Designing a minibinder against a bacterial HicB family protein

Target, the HicB family protein: MLKYSYTLTRDTNGTFLVQFPDIPEAVTVGDTREDARINAREALEAALEIYFDQKRAIPLPSTTPRGSESIVLPALVTAKVLLANEMIAQGIRKAELARRMGLHMPQIDRLLDLRHSSKIETVEAALQQLGRQLDVQVV

Starting binder: MEKEREYLRKQLKKIAKLAGDEDFESLLKGDGAQSRMLRALERIAEKWFGISVEELAEMFREVKAE

Predicted complex (target, then binder):
Amino acid sequence: MLKYSYTLTRDTNGTFLVQFPDIPEAVTVGDTREDARINAREALEAALEIYFDQKRAIPLPSTTPRGSESIVLPALVTAKVLLANEMIAQGIRKAELARRMGLHMPQIDRLLDLRHSSKIETVEAALQQLGRQLDVQVV
Amino acid sequence: MEKEREYLRKQLKKIAKLAGDEDFESLLKGDGAQSRMLRALERIAEKWFGISVEELAEMFREVKAE
């Protein structure tokens, strides 16, 4: 489970600043608490997509500030983040993964698109090509 | 670069909505959440996206004119 904490800091005008301790690029504001929460989800998603495009390892959650709120990534998105980080850790590029899986590049692009609804079996198969096992827990 | 610029424009639009008539330079010196966000965006743009403060200021003027 990937659970990213964010802080909501209210200023004297009632405006909220949103910051993610573990994802510095995800920063936003809202004029109400509800707007700030919506904007927080949007900012996190956009920042994670930028990490993918820049081929940078995505920081895993590690910081929980007092009074923070959190966003739990959907299970499929979590699996895609872990796959992307494993590819970076092993130096495996999209073209090599495509070759190992017998897939075309557009299929790999969709697999590594955080917003695309891929089959979990495909993400699991990709991790297996990297010598890894996907372990699922209900908590 | 296109996703980075799109992200910055969306965030700058949120700042512009809250800033009223304040210009970029004055907003950077303020105390509100929008000012603190803008200062954070300036550092992020330069450090992670390679986008200068001058370019960010131009983006801000563009989104404000919309």

Nothing here was tested at the bench: all structures and all effects on binding come from a model.

1. Q: What does Lys3→Leu do in the binder's first helix? A: Predicted binding is about the same, so the starting design remains the current lead. Lys3 forms a salt bridge with target Asp53, whereas leucine simply rests against target Glu49 and Asp53. That charge pair appears dispensable.

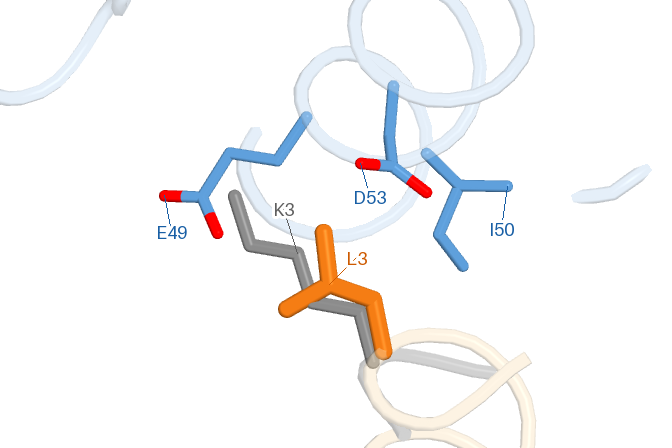
Lys3→Leu beside target Glu49, Ile50 and Asp53, with the old side chain gray, the new one orange and target residues blue. Each close-up shows one of several predicted models, with close polar atoms joined by dashes; the discussion ignores those that don't recur across predictions.

2. Q: How does Ala33→Tyr fare in the third helix? A: It is predicted to diminish binding sharply and is dropped. Alanine sits against Asp11, Thr15 and Leu17 on the target's strands. Tyrosine keeps the backbone hydrogen bond to Asp11 and reaches target Thr9 and Arg10, but leaves Thr15, while binder Ala40 loses target Val27. A large, rigid ring may be hard to fit here without shifting the helix.

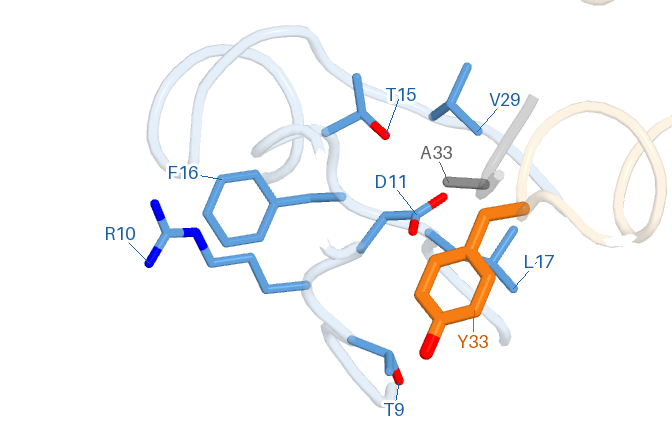
Ala33→Tyr among target Thr9, Arg10, Asp11, Thr15 and Leu17.

3. Q: What follows from Tyr7→Phe/Ala33→Leu/Met37→Phe? A: This candidate is far less likely to bind, by the model, and the lead stands. Phe7, in the first helix, still lies against target Ala43, Ala46 and Ile50, but lacks the hydroxyl that bonds to the backbone of target Glu25 and Val27. Leu33 gives up the backbone bond to target Asp11. Phe37 keeps methionine's partners, though binder Ala40 and Leu41 lose target Val27. The missing hydrogen bonds are plausible causes, but no single change can be blamed.

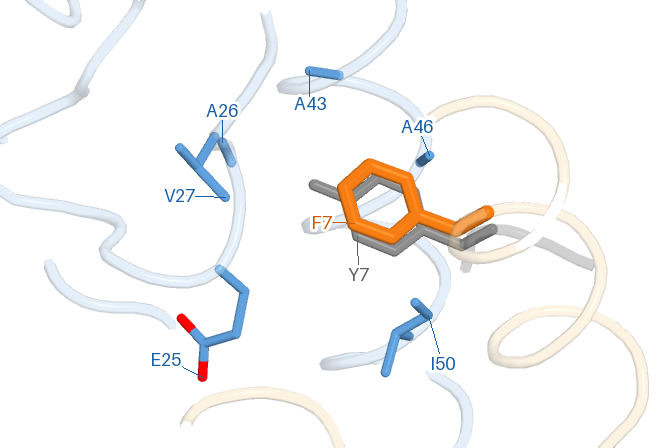
Tyr7→Phe with target Glu25, Val27, Ala43, Ala46 and Ile50.

4. Q: And Ala40→Leu, further along the third helix? A: The change is predicted to boost binding, and this candidate becomes the current lead. Alanine reaches only target Val27, while leucine also covers Leu17 and Gln19 on the neighbouring strand. The longer hydrophobic side chain probably buries more of this largely nonpolar surface.

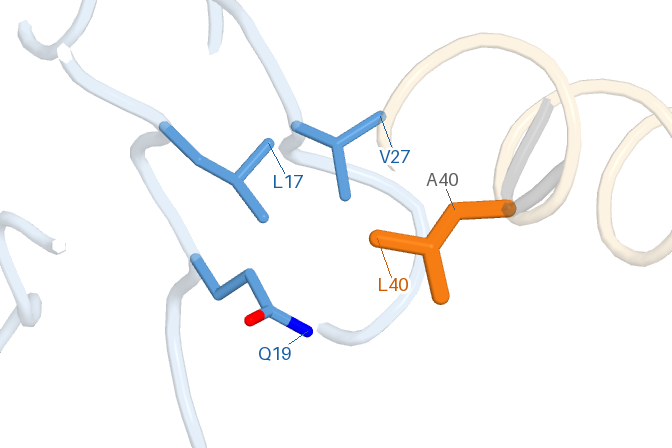
Ala40→Leu with target Leu17, Gln19 and Val27.

5. Q: What is the effect of Phe49→Trp, late in the third helix? A: The candidate is expected to be a stronger binder and takes over as lead. Both rings lie against target Glu25 and Ile50. Elsewhere, binder Gln11 gains a hydrogen bond to the backbone of target Val27, while some contacts with target Thr15 and Leu17 disappear. With the ring's partners unchanged, the contacts offer no clear explanation.

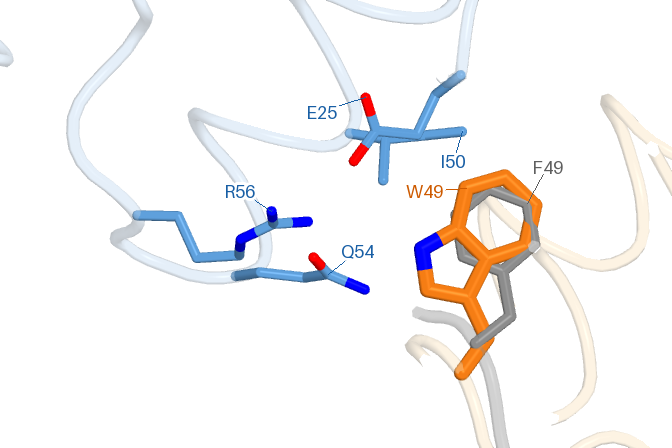
Phe49→Trp near target Glu25, Ile50, Gln54 and Arg56.

6. Q: What about Trp48→His, next door? A: It is predicted to impair binding, so Trp48 stays. Tryptophan leans against Arg56 in a target loop. Histidine only grazes that residue and target Glu25 and Gln54, and binder Leu41 loses target Val27. The smaller, more polar ring is probably a poorer partner for arginine, which tends to favor broad aromatic faces.

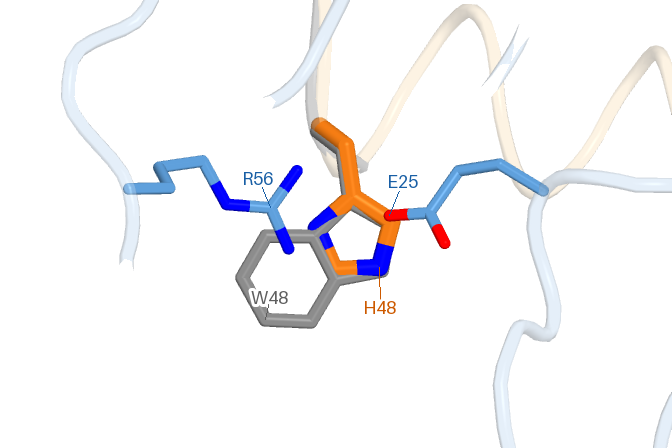
Trp48→His with target Glu25 and Arg56.

7. Q: How does the third helix respond to Ala33→Val/Met37→Ala/Trp48→Tyr? A: The combination is predicted to improve binding, and all three changes enter the current lead. Val33 keeps the backbone bond to target Asp11 and nestles against Asp11, Phe16, Leu17 and Val29. Ala37 largely gives up methionine's hold on target Val27, Thr28 and Val29. Tyr48 retains target Arg56 and adds Pro24 and Glu25. In the first helix, binder Ile15 now meets target Val29, Lys17 pairs with target Asp31, and Gln11 trades its bond to target Val27 for contact with Thr28. A smaller residue at 37 may let the helices settle closer, but the credit belongs to the set.

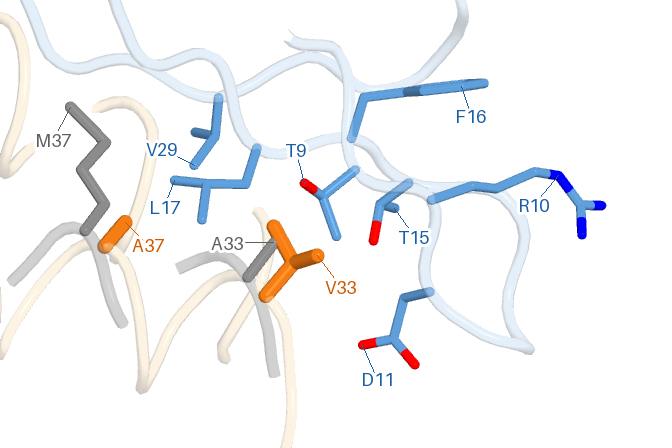
Ala33→Val and Met37→Ala with target Asp11, Phe16, Leu17 and Val29.

8. Q: What happens with Trp49→Phe, which restores the starting residue? A: The model expects much the same binding, and the lead keeps tryptophan. Either ring contacts target Glu25 and Ile50. The advantage predicted for tryptophan in candidate 5 therefore seems to depend on the surrounding residues, which now include Tyr48.

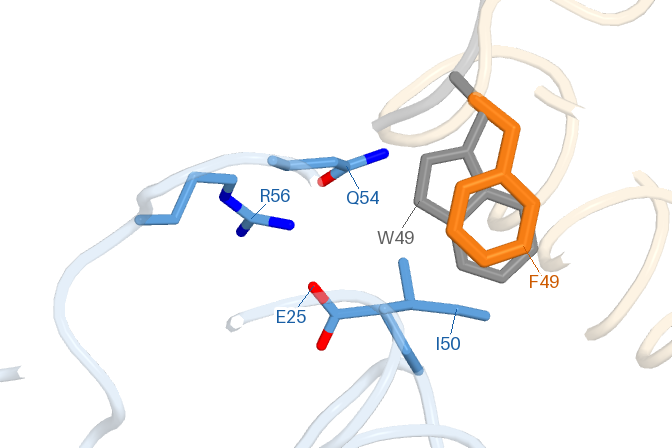
Trp49→Phe near target Glu25, Ile50, Gln54 and Arg56.

9. Q: Where does Arg36→Met, in the third helix, leave the design? A: Predicted binding hardly moves, and the change is not kept. Both side chains lie against target Leu17, suggesting that arginine's hydrocarbon stem matters more than its charge. Binder Val33 exchanges target Val29 for Thr15, and the salt bridge from binder Lys17 to target Asp31 lapses without evident cost.

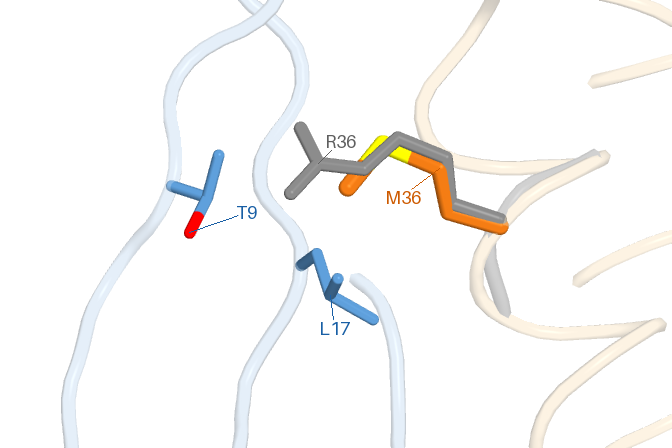
Arg36→Met beside target Thr9 and Leu17.

10. Q: What comes of Leu18→Tyr/Val33→Ala/Ala37→Ile? A: A much weaker binder is expected, and the lead is retained. In the first helix, Tyr18 hydrogen-bonds to target Asp31 but abandons leucine's contacts with Thr15 and Val29. Ala33 holds only target Asp11. Ile37 presses against target Leu17, Val27, Thr28 and Val29, while binder Ile15 loses Val29 and Leu40 loses Val27. Added bulk may be lifting neighbouring side chains off the strands, though the individual effects cannot be separated.

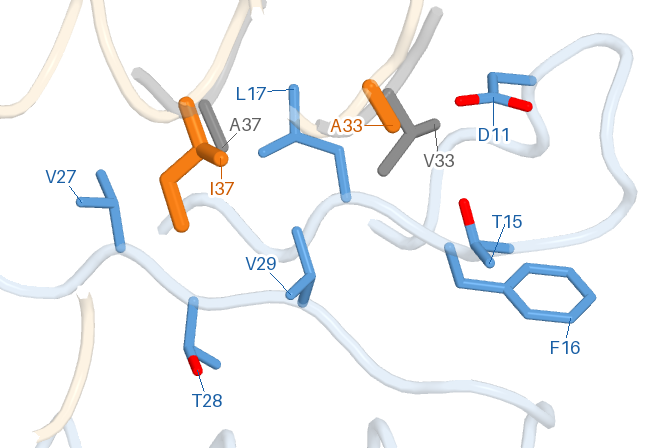
Val33→Ala and Ala37→Ile with target Asp11, Leu17, Val27, Thr28 and Val29.

11. Q: How does Tyr7→Lys/Leu40→Ser/Leu41→Met turn out? A: By the model, it is far less likely to bind, and it is discarded. The binder cannot be placed reliably, so the new contacts are unknown. In the lead, Tyr7 links the target's helix to the backbone of Glu25 and Val27, Leu40 covers target Leu17, Gln19 and Val27, and Leu41 just brushes Val27. Putting charged or polar groups at 7 and 40 plausibly strips away hydrophobic support, but neither change is tested alone.

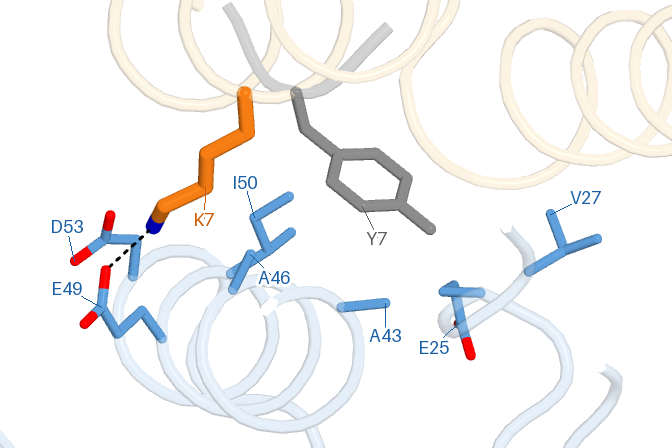
Tyr7→Lys with target Glu25, Val27, Ala43, Ala46 and Ile50.

12. Q: And Ile15→Val/Gly32→Ser/Trp49→Phe? A: Binding is predicted to stay roughly level, leaving the lead in place. The shorter Val15 makes only faint contact with target Val29. Ser32, in a binder loop, skims target Asp11 as glycine does. Phe49 keeps target Glu25 and Ile50, although binder Tyr48 lets go of Arg56. These modest substitutions appear tolerated as a group.

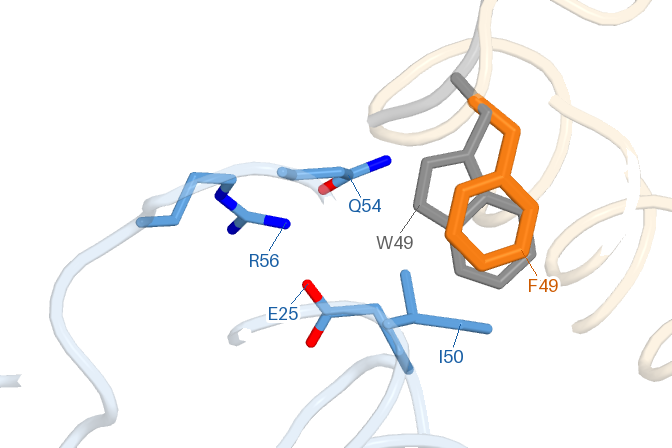
Trp49→Phe near target Glu25, Ile50, Gln54 and Arg56.

13. Q: What does Glu4→Gln/Gly32→Lys/Ala37→Ile bring? A: The set is predicted to impair binding severely and is not adopted. Gln4, in the first helix, stays against target Ile50 but loses glutamate's hydrogen bond to Gln54. Lys32 hardly engages target Asp11 or Asn13. As in candidate 10, Ile37 fills in against the strands while binder Ile15 loses target Val29 and Leu40 loses Val27. The Lys17 salt bridge also goes. The repeated pattern suggests crowding by isoleucine, although it is never tried alone.

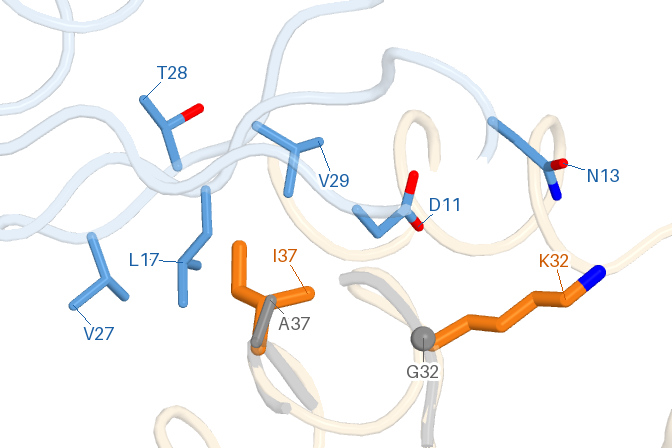
Ala37→Ile and Gly32→Lys with target Asp11, Asn13, Leu17, Val27 and Val29.

14. Q: What does the binder's Lys17→Leu do in the first helix? A: It is predicted to diminish binding greatly, so lysine stays. The salt bridge to target Asp31 vanishes, and leucine finds no lasting partner. Binder Gln11, Leu18 and Val33 also lose contact with target Thr28, Thr15 and Val29, respectively. A positive charge suits this acidic loop residue, but candidate 9 loses the same bridge without a predicted penalty, so the bridge alone does not explain the result.

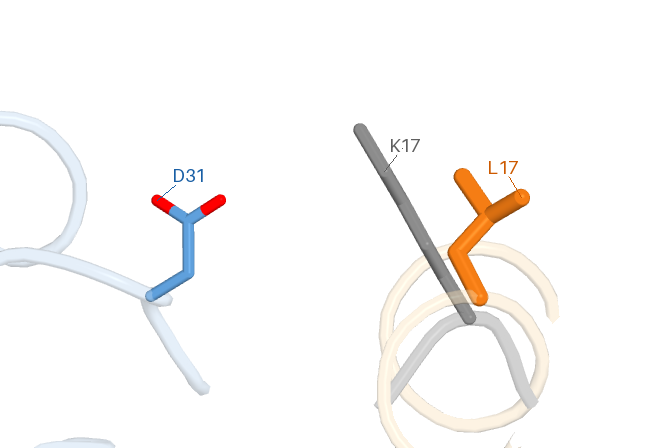
Lys17→Leu near target Asp31.

15. Q: What about Val33→Ala on its own? A: Expected binding is essentially unchanged, and the lead keeps valine. Alanine preserves the backbone bond to target Asp11 and sits against Thr15, Phe16 and Leu17, giving up Val29. The Lys17 salt bridge again drops out. This suggests that valine is not the main source of the gain in candidate 7, nor alanine the sole cause of the loss in candidate 10.

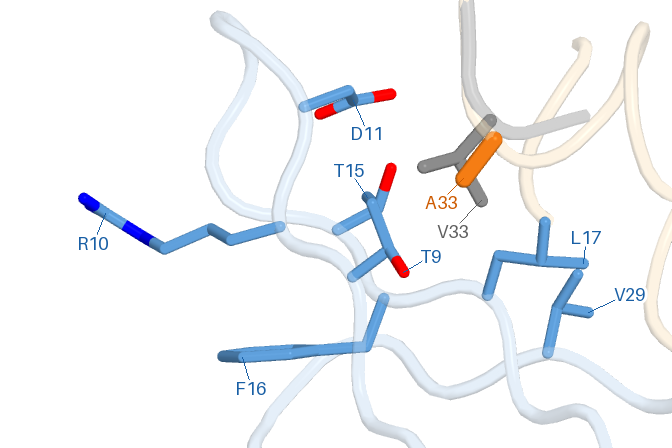
Val33→Ala among target Asp11, Thr15, Phe16, Leu17 and Val29.

16. Q: How does Val33→Leu compare? A: The model rates it about as likely to bind as the lead, which is kept. Leucine retains the backbone bond to target Asp11 and contact with Leu17, swapping Phe16 and Val29 for Thr9 and Arg10. Binder Gln34 gains a hydrogen bond to target Thr15, and the Lys17 bridge is lost. Tyrosine has the same partners in candidate 2, so its penalty may reflect its ring or the different residues around it there.

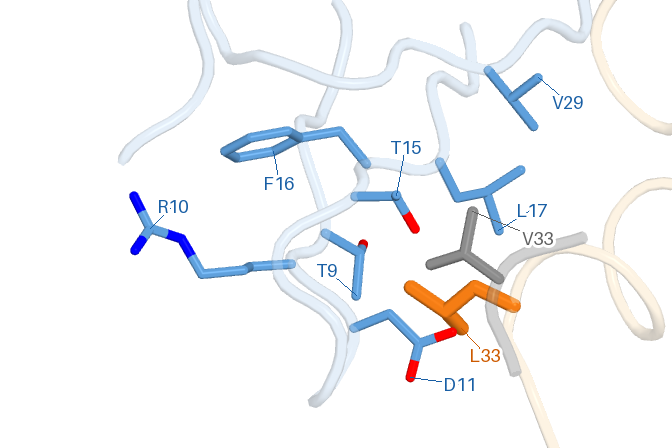
Val33→Leu among target Thr9, Arg10, Asp11, Leu17 and Val29.

The best design overall is candidate 7, which carries Ala33→Val/Met37→Ala/Ala40→Leu/Trp48→Tyr/Phe49→Trp. It is expected to be a much stronger binder than the start, and its interface is modelled with confidence.

Final binder: MEKEREYLRKQLKKIAKLAGDEDFESLLKGDGVQSRALRLLERIAEKYWGISVEELAEMFREVKAE

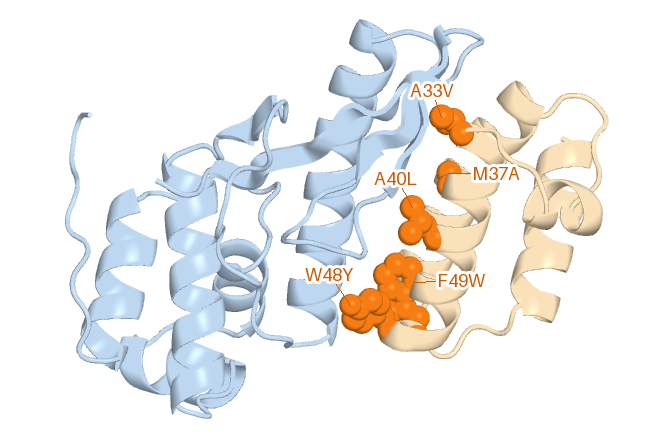
The whole final complex, with the target pale blue, the binder pale orange and side chains that differ from the start as orange spheres.

What does this target want from a binder? The predictions favor nonpolar cover over its Leu17, Val27 and Val29, most clearly from leucine at binder position 40, with Ile15 and Leu18 alongside. Position 33 accepts alanine, valine or leucine, with its backbone bonded to target Asp11. Alanine at 37 accompanies the best result. Positions 48 and 49 favor substantial aromatic rings near target Glu25, Ile50 and Arg56: tyrosine or tryptophan at 48, and tryptophan or phenylalanine at 49.

In the first helix, the predictions favor keeping Lys17 near target Asp31. They also point to Tyr7, which combines nonpolar contact with hydrogen bonds to the target's backbone, though it is only ever replaced in combination. The charges at binder positions 3 and 36 appear optional.

The model disfavors leucine at binder position 17, tyrosine at 33 and histidine at 48. On evidence from combined changes only, it also argues against isoleucine or phenylalanine at 37, tyrosine at 18 and serine at 40.